User: The target is an ATPase from Actinomycetes: MTGYTVVRDYPYPIDEVWAVLTEPEQVARWTTTGRGGRPEGFAAVPGTRFRFVGKPTMGWAGVVYCEVLAVDAPRSLRYTWRGDEETDDVTEVTYLLESTLTGTRFTWSHAGFRGLGGFAMSRLLGGVRRRMLTEGVPPVLEDYHRARTSRS

The starting nanobody, numbered sequentially: EVQLVESGGGVVQPGGSLRLSCAASGFTVEESTLSWVRQAPGKGPEWVSSIFSDLNITLYADSVKGRFTISRDNSKNTLYLQMNSLRPEDTALYYCARDAVDFLGIYLDVSSQGTLVTVSS

The two are predicted to dock like this:
């Protein structure tokens, strides 16, 4: 199955990285860069159906439909990804978090792309994901960490 | 000042052919992913075809496969849609657009005004 993977090392404890990646108000902050989508109905609970909602465009409502398949907090999350509510062109996203000596290693995997169109999509999305995880997530982590350490 | 200007629409008999052109300014078609989209009377927009910057991969909606061909001429900075074996259900306003990619997927960030294609006897 065609797909892409992005790996990032963040200098924060695994619980903080997990929180930023799975708490709805935190997720909204890094998924909405540019025209990125806001989550609606997200919870890291198996069976949860949720959506990422962006701006509509010609020929597409701008909505990604998702269902949480598995959760092992604070280490992993897996959910489905479909660009149309009734499509059988379903891909899967997996988060994997691993503690390291200096922080947390986060792996975003997105797989299940089929055919020539799926290959082309996976190449384009991989670039966007790398930028989002490199530029979008760190400020959210920094704010989250600062808020926690200020209370203590 | 990014623009797309289309031409080539008109009235054609069933089984006939038309070629739509879409001239780009302010960006290069060679480095872009580009699409044709159509909107039939009383219906929402329907994606027709795309040409990807990477490897010149082309994709088509099932409704037009084998009949329509997307292409580009980098020297003229122009996108084309060759439409053969036209049917009455191909009647629509046809737009060209530049695709962008974000968190959710591919979306249209610039589009033309549209050119009408009418297929009737």
């Amino acid at each position: 199955m065609t797909g892409y993977t992005v790996v990032r090392d963040y200098p924060y404890p695994i619980d903080e990285v997990w929180a930023v990646l799975t708490e709805p108000e935190q997720v909204a902050r890094w998924t909405t860069t540019g025209r990125g989508g806001r989550p609606e109905g997200f919870a890291a609970v198996p069976g949860t159906r949720f959506r990422f909602v962006g701006k509509p465009t010609m020929g597409w409502a701008g909505v990604v439909y998702c269902e949480v398949l598995a959760v092992d907090a604070p280490r992993s999350l897996r959910y489905t990804w479909r660009g149309d509510e009734e499509t059988d062109d379903v891909t899967e996203v997996t988060y994997l978090l691993e503690s390291t000596l200096t922080g947390t290693r986060f792996t975003w995997s997105h797989a299940g792309f089929r055919g020539l169109g799926g290959f082309a999509m996976s190449r384009l999305l991989g670039g966007v994901r790398r930028r989002m995880l490199t530029e979008g997530v760190p400020p959210v982590l920094e704010d989250y960490h600062r808020a926690r350490t200020s209370r203590s | 000042e990014v623009q797309l200007v289309e031409s080539g629409g008109g009235v054609v008999q069933p089984g006939g052919s038309l070629r739509l052109s879409c001239a780009a300014s302010g960006f290069t078609v060679e480095e872009s992913t580009l699409s044709w989209v159509r909107q039939a009377p009383g219906k929402g927009p329907e994606w027709v075809s795309s040409i990807f910057s990477d490897l010149n991969i082309t994709l088509y909606a099932d409704s037009v496969k084998g009949r329509f061909t997307i292409s580009r001429d980098n020297s003229k900075n122009t996108l084309y849609l060759q439409m053969n074996s036209l049917r009455p259900e191909d009647t629509a306003l046809y737009y060209c657009a530049r695709d962008a990619v974000d968190f959710l997927g591919i979306y249209l960030d610039v589009s033309s005004q549209g050119t009408l294609v009418t297929v009737s006897s």

Reply: All structures and outcomes here are computed predictions, untested by experiment.

User: Quick sanity check on F to L at position 52, D to R at position 54 and L to I at position 104: gain, loss, or wash?

Reply: A predicted loss, so the start remains the working design. There, binder F52 rests on target A120 and L124, D54 forms a salt bridge with target R123, and L104 nestles among target G37, F52, W60 and V64. The candidate cannot be placed reliably. Arginine may repel R123, but no swap is isolated.

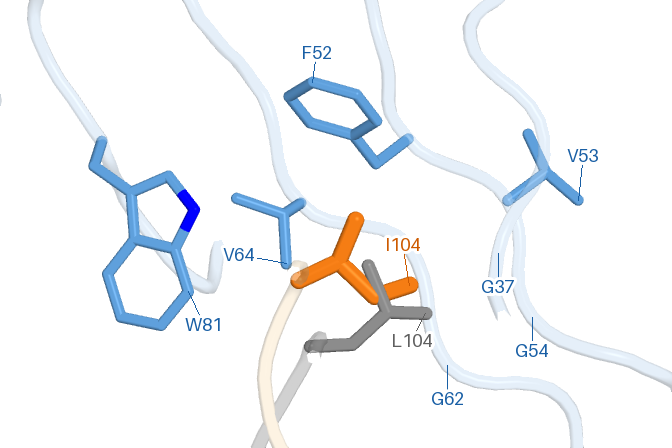
L to I at position 104, old side chain gray and new orange, with target residues including F52, V64 and W81 in blue. Dashes in these pictures mark polar contacts in a single prediction; the description keeps to bonds found in a majority of the models.

User: Judge V to Y at position 101 with F to Y at position 103: does binding drop?

Reply: Yes, predicted binding drops. Binder V101 touches target L124, L125 and V128, while F103 fills a pocket of target T31, F52, W81, W108, R129 and M132. No dependable structure emerges; tyrosine's bulk and hydroxyl may suit these greasy sites poorly.

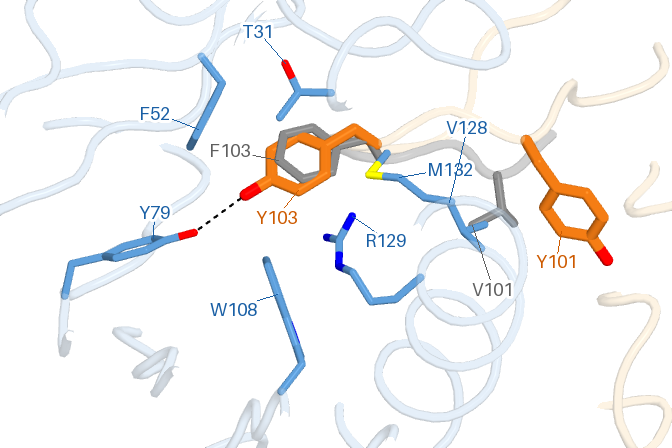
The tyrosine swaps at 101 and 103, with target F52, V128 and M132.

User: Imagine V to A at position 101, L to R at position 104 and G to A at position 105. How would affinity compare?

Reply: Lower predicted affinity, with an uncertain binding mode. Alanine offers target L124 and V128 less surface than valine, and arginine brings charge to leucine's nonpolar site. Binder G105 grazes target W60 and L125, where a methyl might crowd.

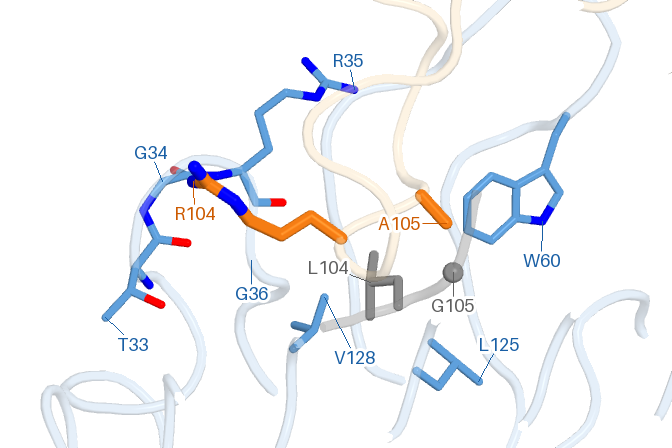
The swaps to R104 and A105, overlaid on the earlier pose, with target R35, W60 and L125.

User: Is I to D at position 57, with F to Y at position 103 and L to I at position 104, an improvement?

Reply: No, it's a predicted step backward, and the new contacts are unclear. Binder I57 lies against target L116, F119 and A120, probably a poor home for a carboxylate. Altering the pocket-filling F103 and L104 could also contribute.

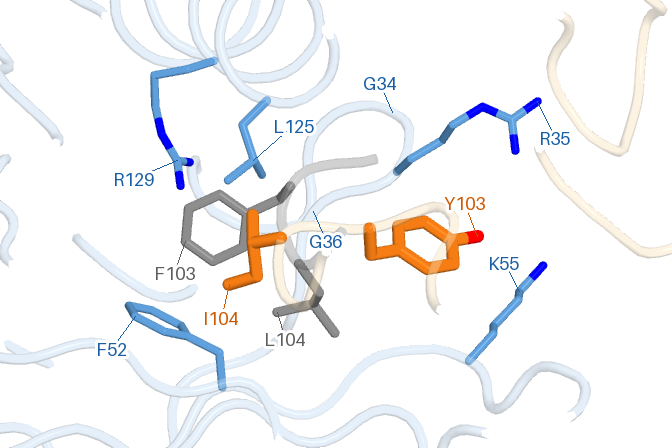
The swaps to Y103 and I104, with target F52, L125 and R129.

User: Is binding impaired by F to V at position 103 and I to K at position 106?

Reply: Yes, impaired in the prediction, which finds no convincing complex. Valine would underfill the F103 pocket, and lysine puts charge where binder I106 meets target M121 and L124. Either could be responsible.

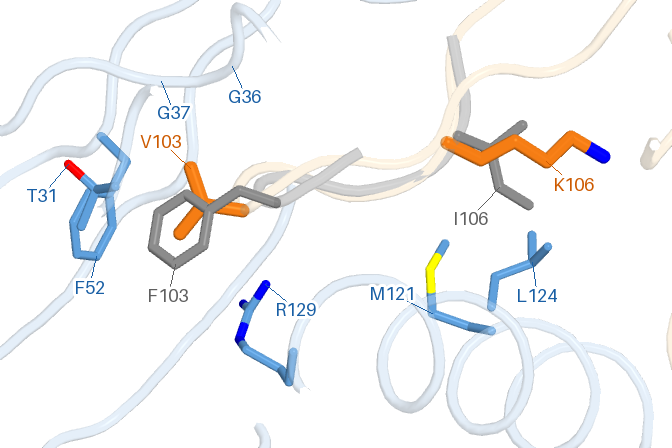
The swaps to V103 and K106, with target F52, M121 and L124.

User: Predict the consequence of I to P at position 106 and L to V at position 108.

Reply: Much stronger engagement is expected, and this becomes the working design. Binder P106 keeps isoleucine's contact with target M121 but leaves L124. V108 retains target M58 and adds a backbone hydrogen bond to target T57. Binder W47 and D99 now meet M58 as P45 lets go, and L104 reaches target W81. Proline may stiffen the loop in a helpful shape, though the credit belongs to the pair.

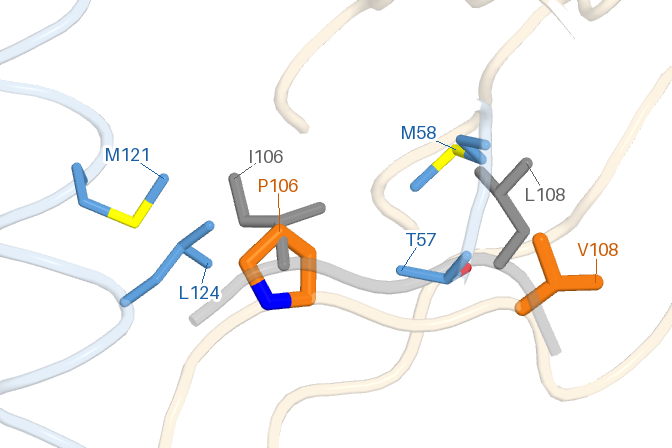
The swaps to P106 and V108, with target T57, M58, M121 and L124.

User: Quick check on S to A at position 53 and I to L at position 57: gain, loss, or wash?

Reply: A predicted wash, so neither is kept. Position 53 has no lasting contact either way. Binder L57 holds target L116 and A120 but loses F119, as does binder L55. The salt bridge to target R123 also goes, suggesting these contacts are dispensable.

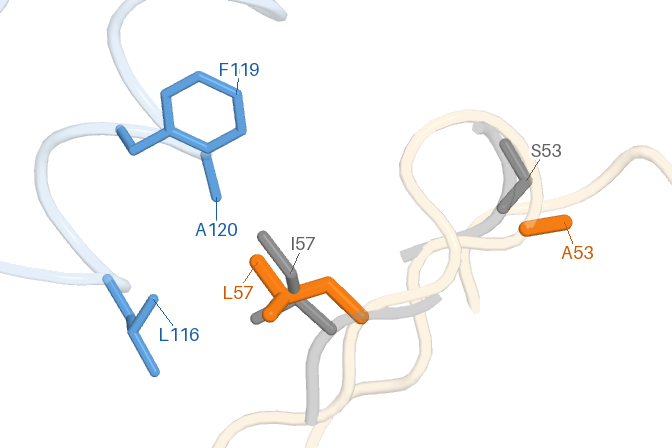
The swaps to A53 and L57, with target L116, F119 and A120.

User: Judge D to E at position 54 with F to D at position 103: does binding drop?

Reply: Yes, it is predicted to drop sharply. Binder E54 still pairs with target R123. D103 keeps the backbone hydrogen bond to target R129 and touches M132, but loses target T31, F52 and W81. Binder L55 and D99 also slip off target R123 and M58, respectively. Trading a pocket-bound ring for a charge is the likelier cause.

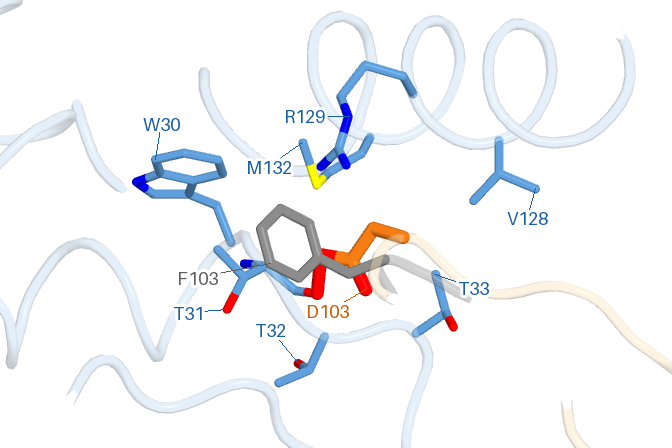
F to D at position 103, with target T31, R129 and M132.

User: Imagine changing only S to H at position 32. How would affinity compare?

Reply: Higher predicted affinity, and H32 joins the working design. Neither residue touches the target consistently, while binder L55 loses target R123 and L104 loses target W81. The contacts don't explain this gain.

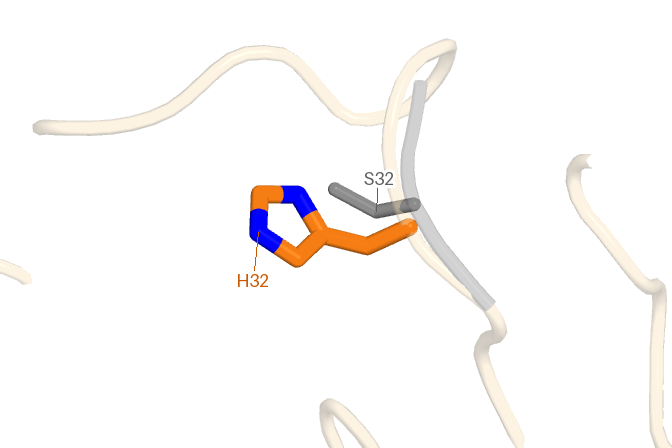
S to H at position 32, with no target residue near enough to draw.

User: Is V to Q at position 101 an improvement?

Reply: No, it's a large predicted step backward, leaving no trustworthy pose. Valine sits against L124 and V128 on a target helix; these nonpolar side chains probably cannot repay glutamine's amide for the water it sheds.

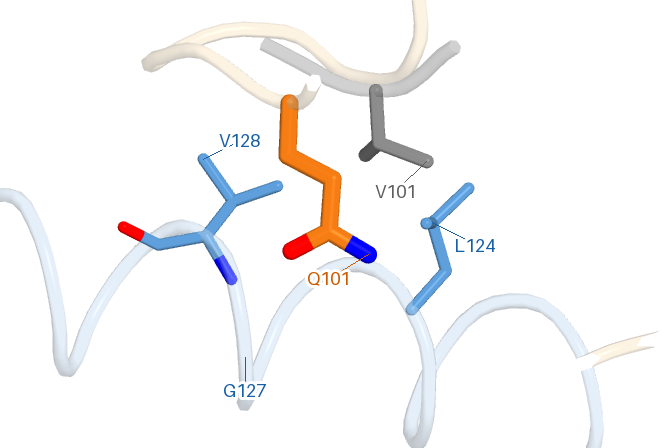
V to Q at position 101, with target L124, G127 and V128.

User: Is binding impaired by F to V at position 52?

Reply: No, modelled binding is preserved, though the swap isn't adopted. The binder's ring covers target A120 and L124, whereas valine only brushes A120. Binder I57 loses A120, and D54 loses its bridge to target R123, which binder L55 now touches. The ring appears optional.

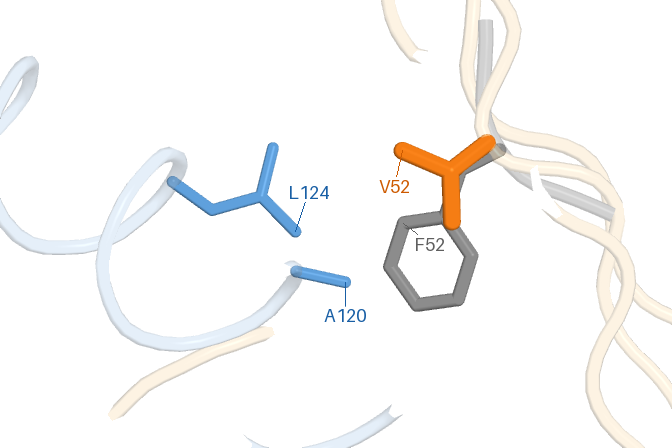
F to V at position 52, with target A120 and L124.

User: Predict the consequence of D to S at position 99, D to L at position 102 and L to H at position 104.

Reply: Much weaker engagement is expected, with no settled arrangement. Binder D99 only skims target M58, and D102 skims target T33, R35, L125 and V128. L104 is well seated among target F52, W60 and V64, making polar histidine a plausible but unproven culprit.

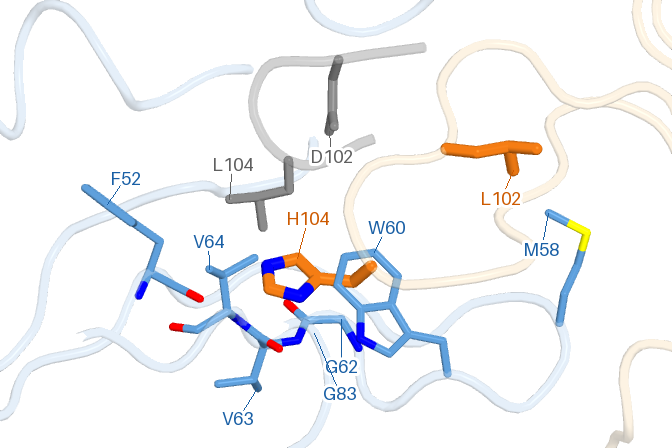
The swaps to L102 and H104, overlaid on the earlier pose, with target F52, W60 and V64.

User: Quick check on F to V at position 103 and Y to W at position 107: gain, loss, or wash?

Reply: A heavy predicted loss, without a reliable pose. Binder Y107 lies against target R35 and T57 and hydrogen-bonds to R35. Tryptophan might disrupt that fit, while valine again removes the pocket's ring.

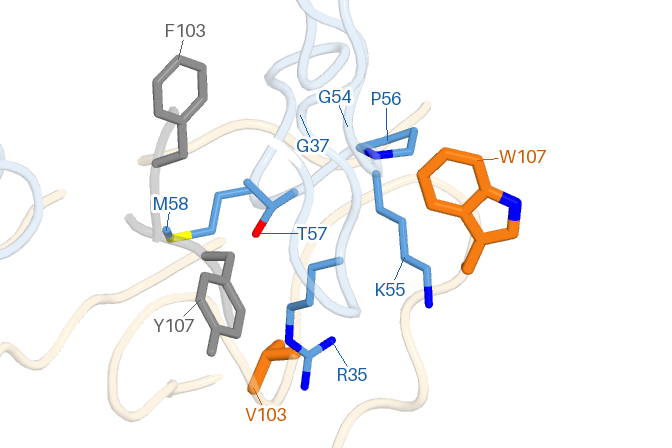
The swaps to V103 and W107, overlaid on the earlier pose, with target R35, G37 and T57.

User: Judge G to W at position 105: does binding drop?

Reply: Yes, computed binding drops steeply, and the candidate has no clear placement. Glycine makes only glancing contact with target L125. The loop may lack room for an indole, or need backbone angles that favor glycine.

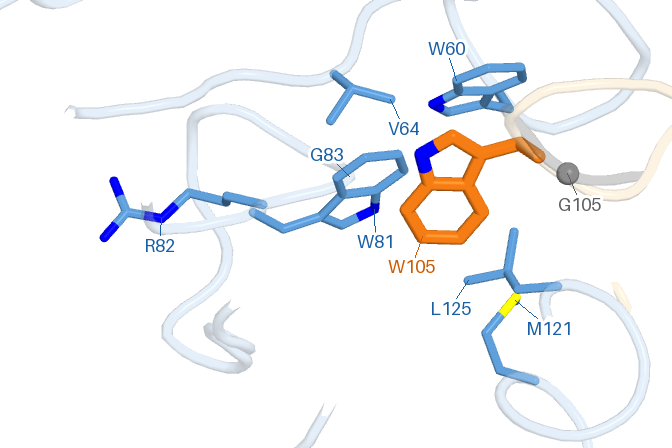
G to W at position 105, with target W60, W81, M121 and L125.

User: Imagine changing only V to K at position 108. How would affinity compare?

Reply: Far lower predicted affinity. Valine leans on target M58 while its backbone bonds to target T57. Lysine's contacts can't be assigned, but a long, charged chain probably sits badly where both leucine and valine meet the methionine.

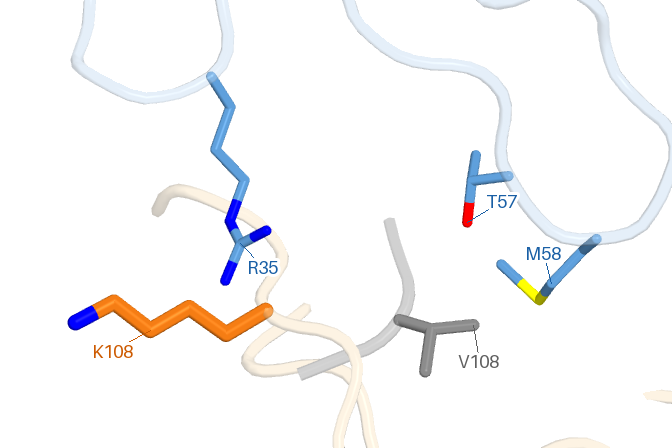
V to K at position 108, overlaid on the earlier pose, with target R35, T57 and M58.

User: Is E to S at position 30, with T to N at position 33 and D to E at position 54, an improvement?

Reply: Yes, a predicted improvement, and all three enter the working design. Position 30 has no stable contact before or after. Binder N33 just reaches target L124, where threonine makes no regular contact. E54 keeps the salt bridge to target R123 but loses aspartate's packing there. These small shifts don't identify the gain's source.

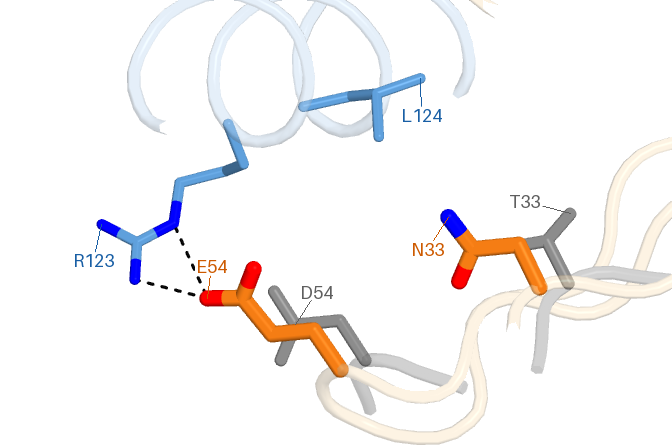
The swaps to N33 and E54, with target R123 and L124.

User: Is binding impaired by S to F at position 35, I to P at position 57 and L to E at position 59?

Reply: Yes, severely impaired in the prediction, with no credible complex. Binder S35 lightly touches target M58, I57 covers target L116 and F119, and L59 meets target L116 and G117. Crowding from phenylalanine, backbone strain from proline or charge beside L116 could each contribute.

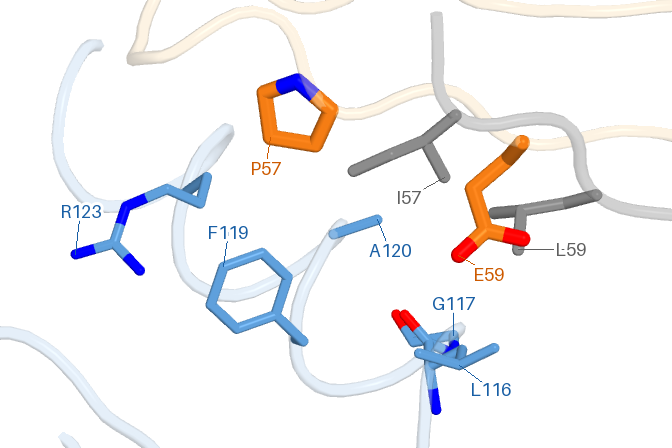
The swaps to P57 and E59, with target L116, G117 and F119.

User: Predict the consequence of F to Y at position 103 alone.

Reply: Much weaker engagement is expected, and the pose becomes uncertain. Phenylalanine fits among target T31, F52, W81, R129 and M132. Tyrosine adds only a hydroxyl, suggesting the pocket lacks space or a hydrogen-bond partner for it.

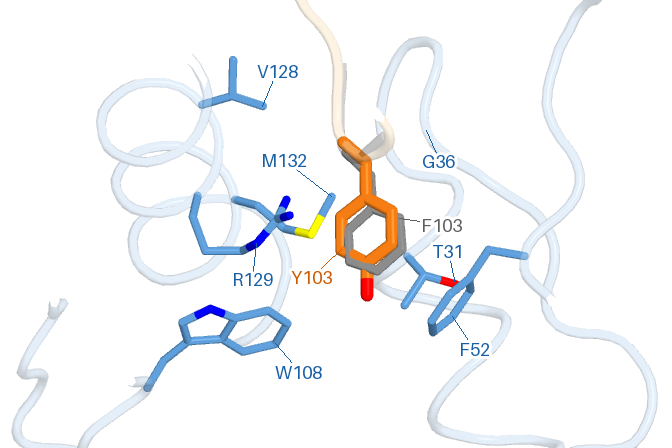
F to Y at position 103, with target T31, F52, W108 and M132.

User: Which design comes out best?

Reply: The one carrying S30, H32, N33, E54, P106 and V108, predicted to bind far better than the start: EVQLVESGGGVVQPGGSLRLSCAASGFTVSEHNLSWVRQAPGKGPEWVSSIFSELNITLYADSVKGRFTISRDNSKNTLYLQMNSLRPEDTALYYCARDAVDFLGPYVDVSSQGTLVTVSS

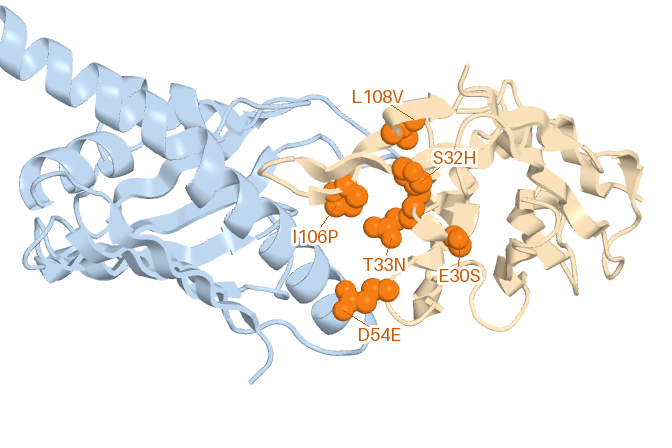
The final complex, target pale blue and binder pale orange, with side chains that differ from the start as orange spheres.

User: What does this target want from a binder?

Reply: The predictions favor a closely fitted hydrophobic loop: valine at 101 against target L124 and V128, phenylalanine at 103 among target F52, W81 and M132, leucine at 104 beside target W60 and V64, and glycine at 105. Proline at 106 and valine at 108 together bring the largest gain, meeting target M121 and M58, while Y107 lies on target R35 and T57.

Outside that loop, the favored design keeps nonpolar I57 and L59 on target L116 and an acid at 54 facing target R123, although that salt bridge seems expendable. Binder position 52 tolerates valine and 57 leucine. H32 helps, as does the S30, N33 and E54 combination, for unclear reasons.

The predictions argue against glutamine at 101, even an added hydroxyl at 103, bulk at 105 and lysine at 108. Polar or charged residues at 57, 59, 104 and 106 also look risky, though that evidence comes only from combined swaps.